# Reshaping a Minibinder for a Bacterial Replication Protein

The target is a replication protein from Gammaproteobacteria, or possibly one domain of it, and the binder is a helical protein of 68 residues.

Target sequence: MMTEVNTQRTVLPISDAAFNNRVAMKQAYSKLSFQKRPTVLLTLTVKEPKGDHGNWLVSDELFIQKANLLLRWINAELYGRKFKKKEAGLTGFGCLEKQANQQPHTHLAITTRLAPKTIKKMKNALYQKIKKINLFEADGVDFQVIGGSDSDFWRVGAYIAKEGRMVTLGPDGII

Starting binder sequence: MSKKKLTDEEKKELVDIALDLAEKSDDSEGLAKRVLEKAEEVFGPDKDKELIKQIINFALAVFKLMKQ

A model of the two together, with the target as the first chain:
């Protein structure tokens, strides 16, 4: 339990910055989402550890490496194996964060313009390829087609805005 | 002291500055410098340094996204 003296000093300078920064970042992400009008919100989640290995934490670097492997397979399915030479591929923005269990977790708003047929192909490829990567929780992956209204874009941006690290998706993957 | 913090309205203005500069910039190192310089020009130095770092990183990410 904090002492009354320590509580008074701690309250003045530190707590306000954390809350105000979240509001500012929600505005930033929402404005970006309005501008870029993403088509898909993709969520990738680390598999819960089982048995005696329940305290093993996945590093952000390993998570990004495996997410990039998955995205490379999806890009190859959508655009062909030579998609990087063609300067093709999925683009987007998102946030890399920690879940309550301290495992990494990401939401990606895909900004690539995708026809409905291609969105369906992407979803199918995602669910087939994610099974090949042991790190990810297949039941924890989420694929949402974003509606076209301004409020949908606002909500997507505000939803992604977390205290974690902003990431972008481009030809070289998530960075 | 309250001099170290931006008001809520100033924070909204900072986001707009960052987006505008990200759209206009030709290089990432220059962008980070311009966001910092503009924030200090408009709001004064030494205010909300941690938020400004977050907003610079946001601007850099927007820059990357726009160049694709």
């Amino acid at each position: 339990m904090m002492t009354e003296v320590n509580t008074q000093r701690t309250v003045l300078p530190i707590s306000d910055a954390a809350f105000n920064n979240r509001v500012a970042m929600k505005q930033a992400y929402s404005k970006l989402s309005f501008q870029k009008r993403p088509t898909v919100l993709l969520t990738l989640t680390v598999k819960e550890p089982k048995g005696d290995h329940g305290n093993w934490l996945v590093s952000d670097e390993l998570f990004i490496q495996k997410a990039n492997l998955l995205l490379r397979w999806i890009n190859a399915e959508l655009y062909g194996r030579k998609f990087k030479k063609k300067e093709a591929g999925l683009t987007g923005f998102g946030c890399l964060e920690k879940q309550a269990n301290q495992q990494p977790h990401t939401h990606l708003a895909i900004t690539t313009r995708l026809a409905p047929k291609t969105i369906k192909k992407m979803k199918n490829a995602l669910y087939q390829k994610i099974k090949k990567i042991n790190l990810f929780e297949a039941d924890g992956v989420d694929f949402q087609v974003i509606g076209g209204s301004d409020s949908d874009f606002w909500r997507v941006g505000a939803y992604i805005a977390k205290e974690g690290r902003m990431v972008t998706l481009g030809p070289d993957g998530i960075i | 002291m309250s001099k170290k913090k931006l008001t809520d309205e100033e924070k909204k203005e900072l986001v707009d500055i960052a987006l505008d500069l990200a759209e206009k910039s030709d290089d990432s190192e220059g962008l980070a410098k311009r966001v910092l310089e503009k924030a200090e020009e408009v709001f004064g130095p030494d205010k909300d340094k941690e938020l400004i770092k977050q907003i610079i990183n946001f601007a850099l990410a927007v820059f990357k996204l726009m160049k694709q």

The site comprises a helical stretch of the target from Val23 to Lys36, the loop just before it, and nearby strands carrying Phe93, Met166 and Thr168. The binder meets it with its first and third helices. Each design makes one swap in the working design, the best found so far. All structures and effects described here are computed by a prediction model, and real binding may differ.

## 1. Isoleucine in place of Leu51

Leu51, in the binder's third helix, rests against the target's Asn21 and Ala24. With isoleucine there, the design scores below the starting binder, which remains the working design. No reliable pose emerges, so new contacts cannot be assigned. Isoleucine branches closer to the backbone than leucine and may fit this helical position less comfortably.

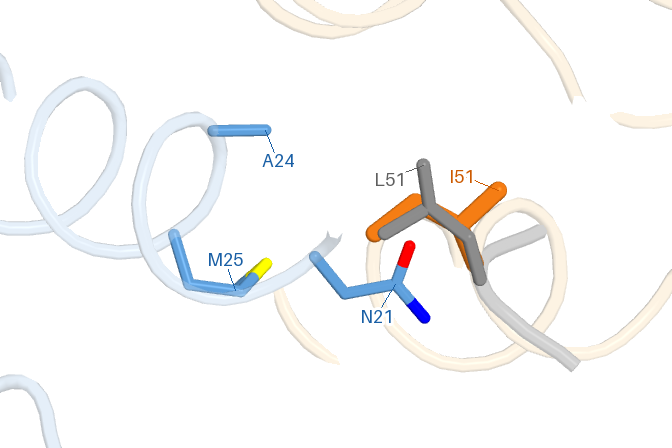
Isoleucine (orange) in place of the binder's Leu51 (gray), with the target's Asn21, Ala24 and Met25 (blue). These views use one predicted model apiece and draw its polar contacts as dashes; a bond that most other predictions lack is treated as absent in the text.

## 2. Glutamine in place of Met66

Met66, near the end of the third helix, only grazes the target's Lys36. This design is superior by the score and becomes the working design. Glutamine also just brushes Lys36, while the binder's Phe58 gains contact with the target's Tyr29. A polar amide may suit the neighborhood of a lysine, but the local contacts do not explain the gain.

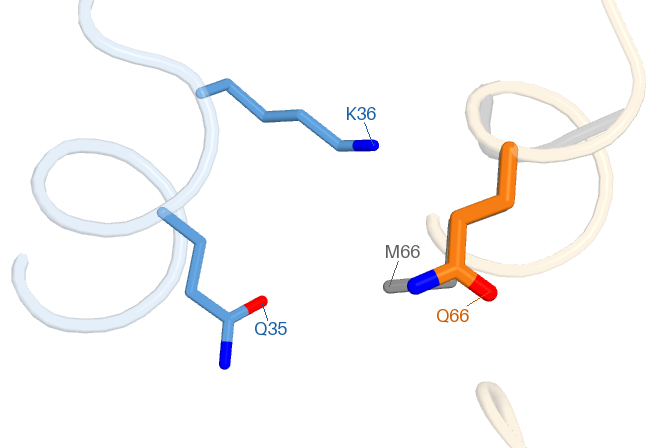
Glutamine in place of Met66, with the target's Gln35 and Lys36.

## 3. Serine in place of Lys11

In the first helix, Lys11 lies against the target's Ala24. The serine design is predicted to bind much more weakly, and Lys11 stays. Serine hardly reaches Ala24, the pose shifts, and the binder's Ile55 loses contact with the target's Met25. The lysine's carbon chain probably supplies packing that so small a residue cannot.

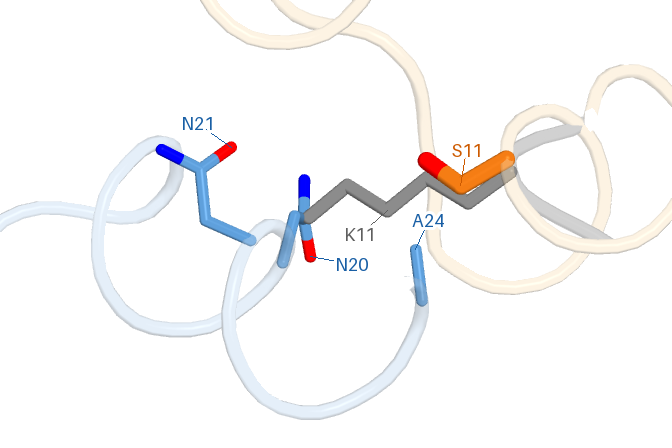
Serine in place of Lys11, with the target's Asn20, Asn21 and Ala24.

## 4. Lysine in place of Ala61

Ala61, in the third helix, touches the target's Met166. Lysine lifts the score above that of the working design, and the swap is kept alongside Gln66.

The longer side chain packs against the target's Ile14 and Met166, and the residue forms hydrogen bonds to the backbone of Ser15 and Met166. Its reach and polar tip probably account for the gain, although the whole binder also moves. The binder's Asp8 and Lys11 now meet the target's Val23, and Lys11 also meets Asn21. Meanwhile, Lys11 and Leu51 leave the target's Ala24, and the binder's Asp16 loses its salt bridge to the target's Lys31.

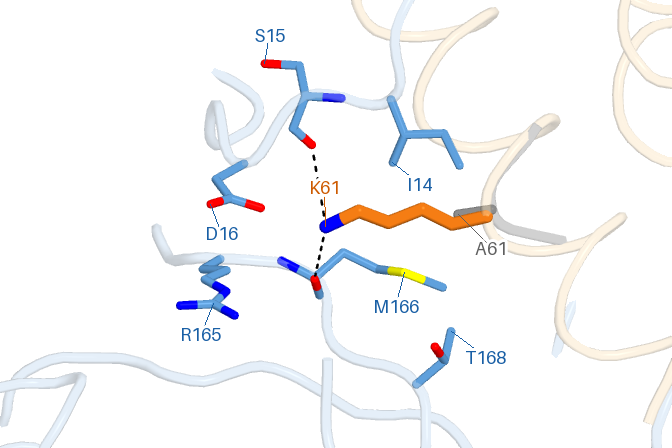
Lysine in place of Ala61, with the earlier binder laid onto the new pose and target residues including Ile14, Ser15 and Met166.

## 5. Methionine in place of Gln66

In the current pose, the binder's Gln66 packs against the target's Lys36. Restoring the original methionine gives a design far inferior by the score, so glutamine is retained.

Methionine makes only glancing contact with the target's Gln35 and Lys36, and the pose shifts. The target's Lys31 regains its salt bridge with the binder's Asp16 but loses one with Asp20. The binder's Lys11 also leaves the target's Val23, and Gln54 loses a hydrogen bond to the target's Asn20. These distant losses suggest that position 66 influences how the whole binder sits.

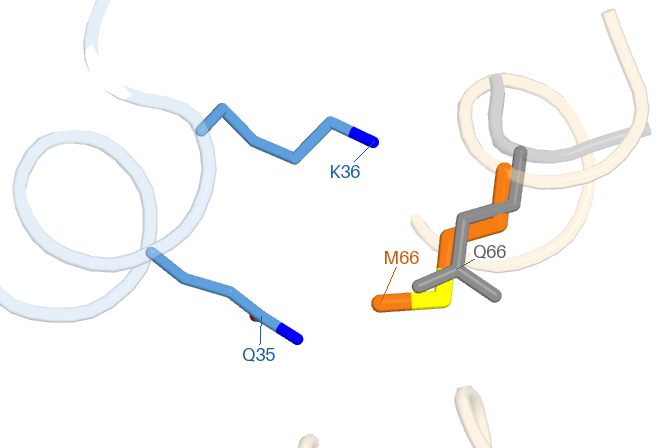
Methionine in place of Gln66, with the target's Gln35 and Lys36.

## 6. Leucine in place of Val15

Val15, in the first helix, sits against the target's Ala24, Gln27 and Ala28. Leucine scores far below valine and is not carried forward. It keeps both alanine contacts and reaches the target's Phe19 and Met25, but the binder is displaced: Asp8 and Lys11 leave the target's Val23, and Leu51 leaves its Asn21. Small target residues let helices approach closely, and the extra bulk probably disturbs that fit.

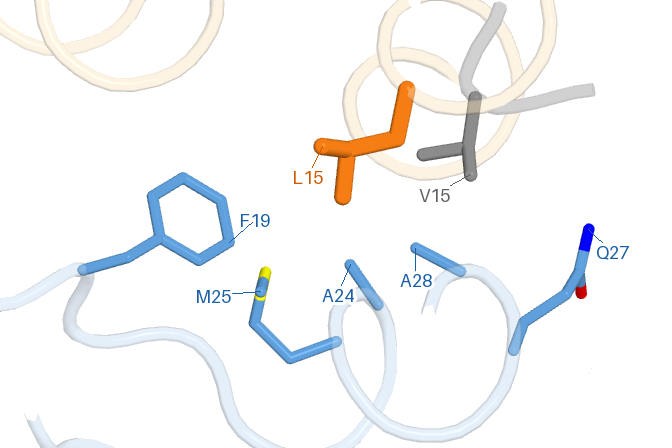
Leucine in place of Val15, with the target's Phe19, Ala24, Met25, Gln27 and Ala28.

## 7. Leucine in place of Ile56

Ile56, in the third helix, has no consistent contact with the target. The score is essentially unchanged, and the working design stands. Leucine brushes the target's Leu12, while the binder's Leu65 loses contact with the target's Phe93. Exchanging similar hydrophobic residues at the margin of the interface apparently matters little.

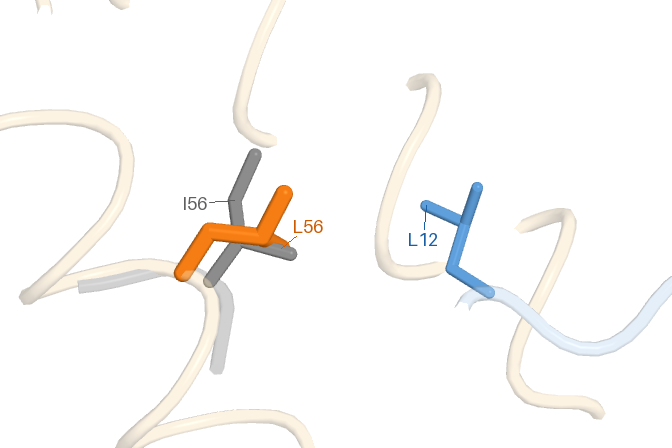
Leucine in place of Ile56, with the target's Leu12.

## 8. Tryptophan in place of Gln66

The binder's Gln66 lies against the target's Lys36. Tryptophan scores about level with it, so Gln66 remains.

The ring also packs on Lys36. Elsewhere, new contacts with the target's Lys31 and Ala24 accompany lost ones with Ile14 and Phe93. A small polar side chain is therefore not essential here. Glutamine and tryptophan both rest against the lysine in this background, whereas methionine only grazes it, which may explain the difference.

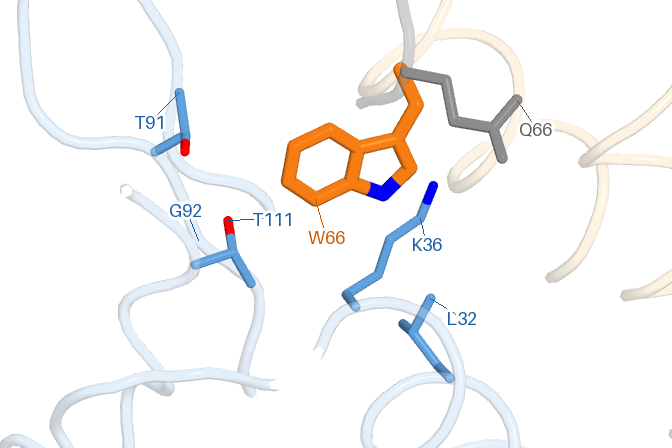
Tryptophan in place of Gln66, with the target's Leu32, Lys36, Thr91, Gly92 and Thr111.

## 9. Threonine in place of Lys11

The binder's Lys11 now touches the target's Asn21 and Val23. With threonine, the binder is predicted to bind more tightly. This becomes the working design, carrying Thr11, Lys61 and Gln66.

Threonine packs against the target's Val23 and Ala24, and the pose adjusts. The binder's Asp16 meets the target's Lys31, and Leu65 trades the target's Phe93 for Thr168, while Asn57 and Lys61 lose contact with the target's Ser15 and Ile14, respectively. Threonine's methyl group plausibly provides the nonpolar contact that serine lacks. The comparison is imperfect, since serine was tried before Lys61 was introduced.

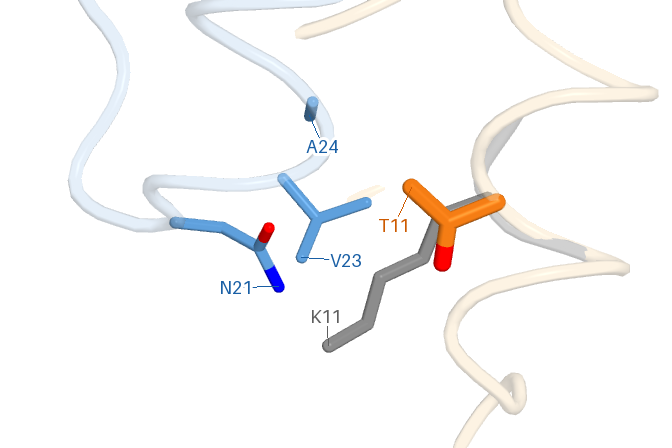
Threonine in place of Lys11, with the target's Asn21, Val23 and Ala24.

## 10. Histidine in place of Phe58

Phe58 projects from the third helix among the target's Phe19, Ala28, Tyr29, Leu32 and Met166. Histidine drops the score far below that of the working design, which keeps its phenylalanine. The variant cannot be placed on the target with confidence. A smaller, polar ring probably fills this hydrophobic pocket poorly and buries nitrogens without hydrogen-bond partners.

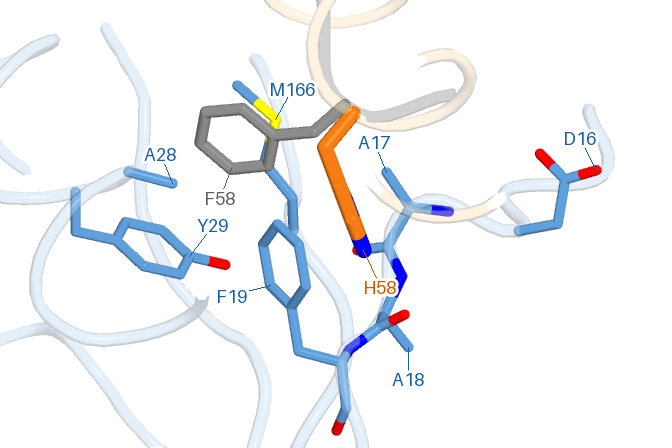
Histidine in place of Phe58, with the variant laid onto the earlier pose and target residues including Phe19, Ala28, Tyr29 and Met166.

## 11. Methionine in place of Leu19

Leu19, in the first helix, contacts the target's Ala28, Lys31 and Leu32, with a backbone hydrogen bond to Gln35. The methionine design is inferior by the score and is set aside.

Methionine keeps that bond and packs on Lys31, Leu32 and Gln35, but no longer on Ala28. Among other rearrangements, the binder's Gln66 loses a hydrogen bond to the target's Lys36. Leucine's branched shape probably fills this surface better than a flexible, unbranched chain.

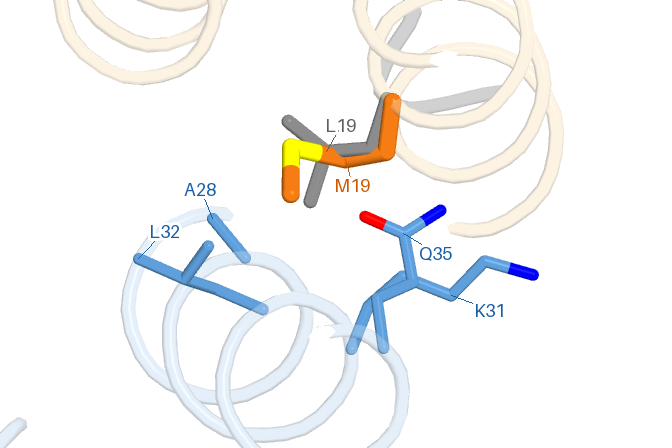
Methionine in place of Leu19, with the target's Ala28, Lys31, Leu32 and Gln35.

## 12. Tyrosine in place of Phe58

The binder's Phe58 occupies the pocket lined by the target's Phe19, Ala28, Tyr29, Leu32 and Met166. Predicted binding is weaker with tyrosine, so Phe58 stays.

The ring touches the same residues. The binder's Gln54 gains a hydrogen bond to the backbone of the target's Asn20, while Gln66 loses its bond to the target's Lys36. The added hydroxyl is probably costly to bury. Both this result and the histidine one point to a pocket that prefers a wholly nonpolar ring.

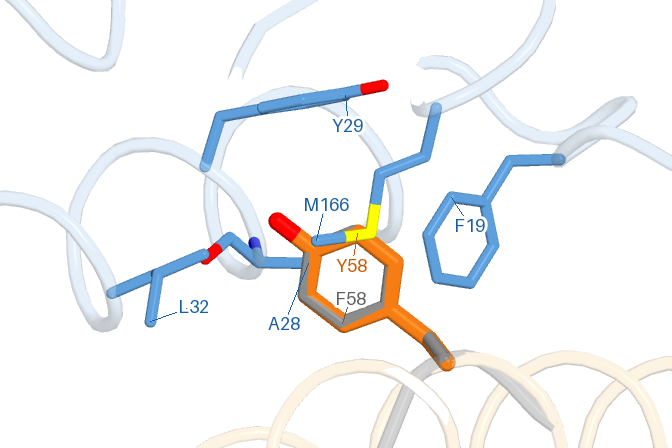
Tyrosine in place of Phe58, with the earlier binder laid onto the new pose and the target's Phe19, Ala28, Tyr29, Leu32 and Met166.

## 13. Lysine in place of Asp26

Asp26 lies in a binder loop and makes no lasting contact with the target. Reversing its charge leaves the score about where it was, and the swap is not adopted. Lysine likewise finds no steady partner, though the binder's Gln54 gains a hydrogen bond to the backbone of the target's Asn20. The position seems too remote for its charge to matter.

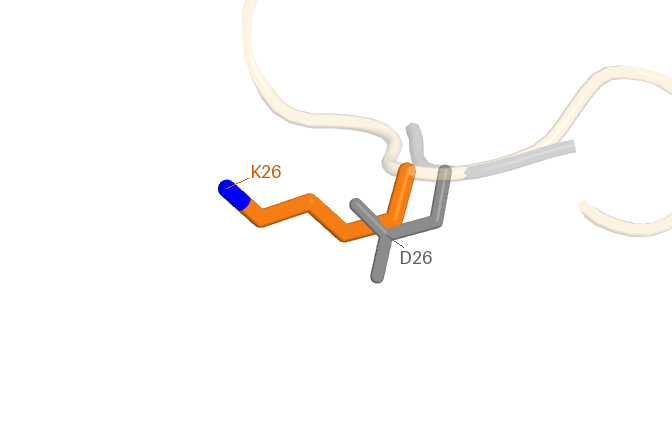
Lysine in place of Asp26, with no target residue near enough to be drawn.

## 14. Methionine in place of Asp20

Asp20, in the first helix, forms a salt bridge with the target's Lys31 and a hydrogen bond with its Gln35. This design scores far below the working design, and Asp20 is retained.

Methionine holds neither partner, and the neighboring Leu19 loses its contacts with the target's Ala28, Leu32 and Gln35. A salt bridge from the binder's Asp16 to Lys31 and new backbone hydrogen bonds elsewhere do not compensate. The aspartate appears to fasten this end of the helix, keeping Leu19 seated.

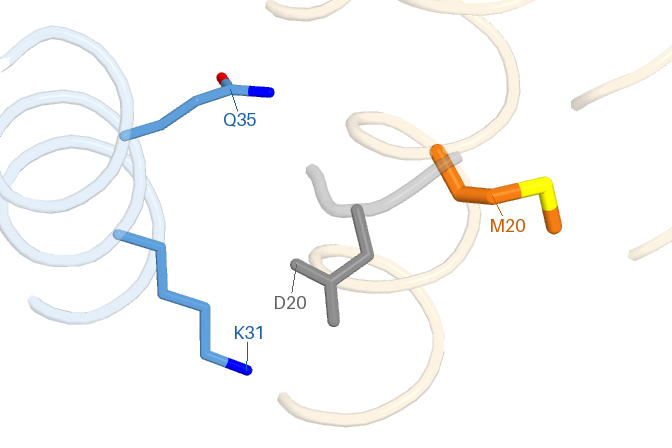
Methionine in place of Asp20, with the target's Lys31 and Gln35.

## 15. Histidine in place of Gln54

Gln54, in the third helix, packs on the target's Phe19 and forms a hydrogen bond with its Asn20. Histidine is inferior by the score, leaving the working design unchanged.

The ring touches both residues but lacks the hydrogen bond. The binder's Asn57 bonds to the backbone of the target's Ser15, and Lys61 forms a salt bridge with the target's Asp16, yet these gains seem insufficient. A flexible amide probably meets Asn20 at a better angle than a rigid ring.

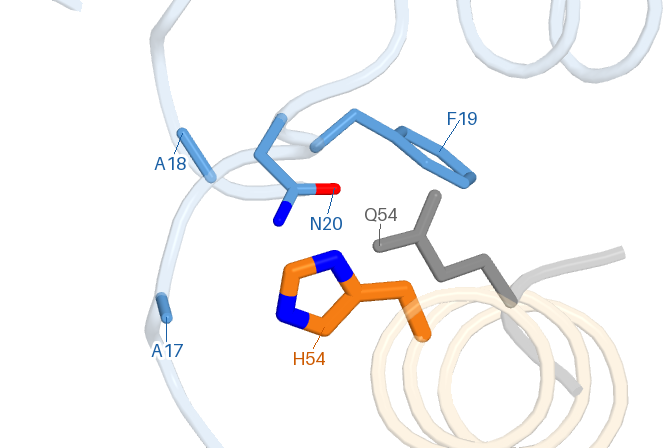
Histidine in place of Gln54, with the target's Ala17, Ala18, Phe19 and Asn20.

## The resulting binder

Design 9 is the best overall, with threonine in place of Lys11, lysine in place of Ala61 and glutamine in place of Met66. It scores far above the starting binder, and its interface is predicted with confidence.

Final binder sequence: MSKKKLTDEETKELVDIALDLAEKSDDSEGLAKRVLEKAEEVFGPDKDKELIKQIINFALKVFKLQKQ

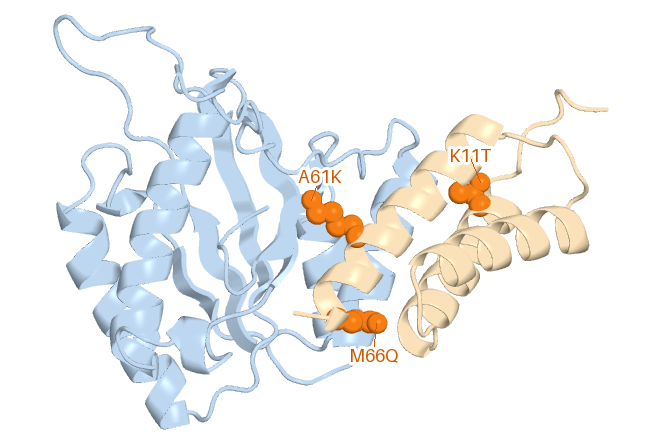
The final complex, with the target in pale blue, the binder in pale orange and the side chains that differ from the start as orange spheres.

## What this target wants from a binder

The predictions favor a closely fitted hydrophobic center. The binder's Phe58 fills the pocket formed by the target's Phe19, Ala28, Tyr29, Leu32 and Met166. Along the target's helix, compact Thr11 meets Val23 and Ala24, Val15 meets Ala24 and Ala28, and Leu19 covers Ala28 and Leu32. The binder's Leu51 rests on the target's Asn21.

Around this center, they favor polar side chains that reach specific target partners: Asp20 for Lys31 and Gln35, Gln54 for Asn20, Lys61 for the backbone of Met166, and Gln66 for Lys36. Tryptophan does about as well at binder position 66, and the swaps tried at 26 and 56 make little difference.

The predictions disfavor polar rings at binder position 58, extra bulk at 15, a side chain as small as serine at 11, and loss of the carboxylate at 20. Methionine at 19 or 66, isoleucine at 51 and histidine at 54 are also best avoided.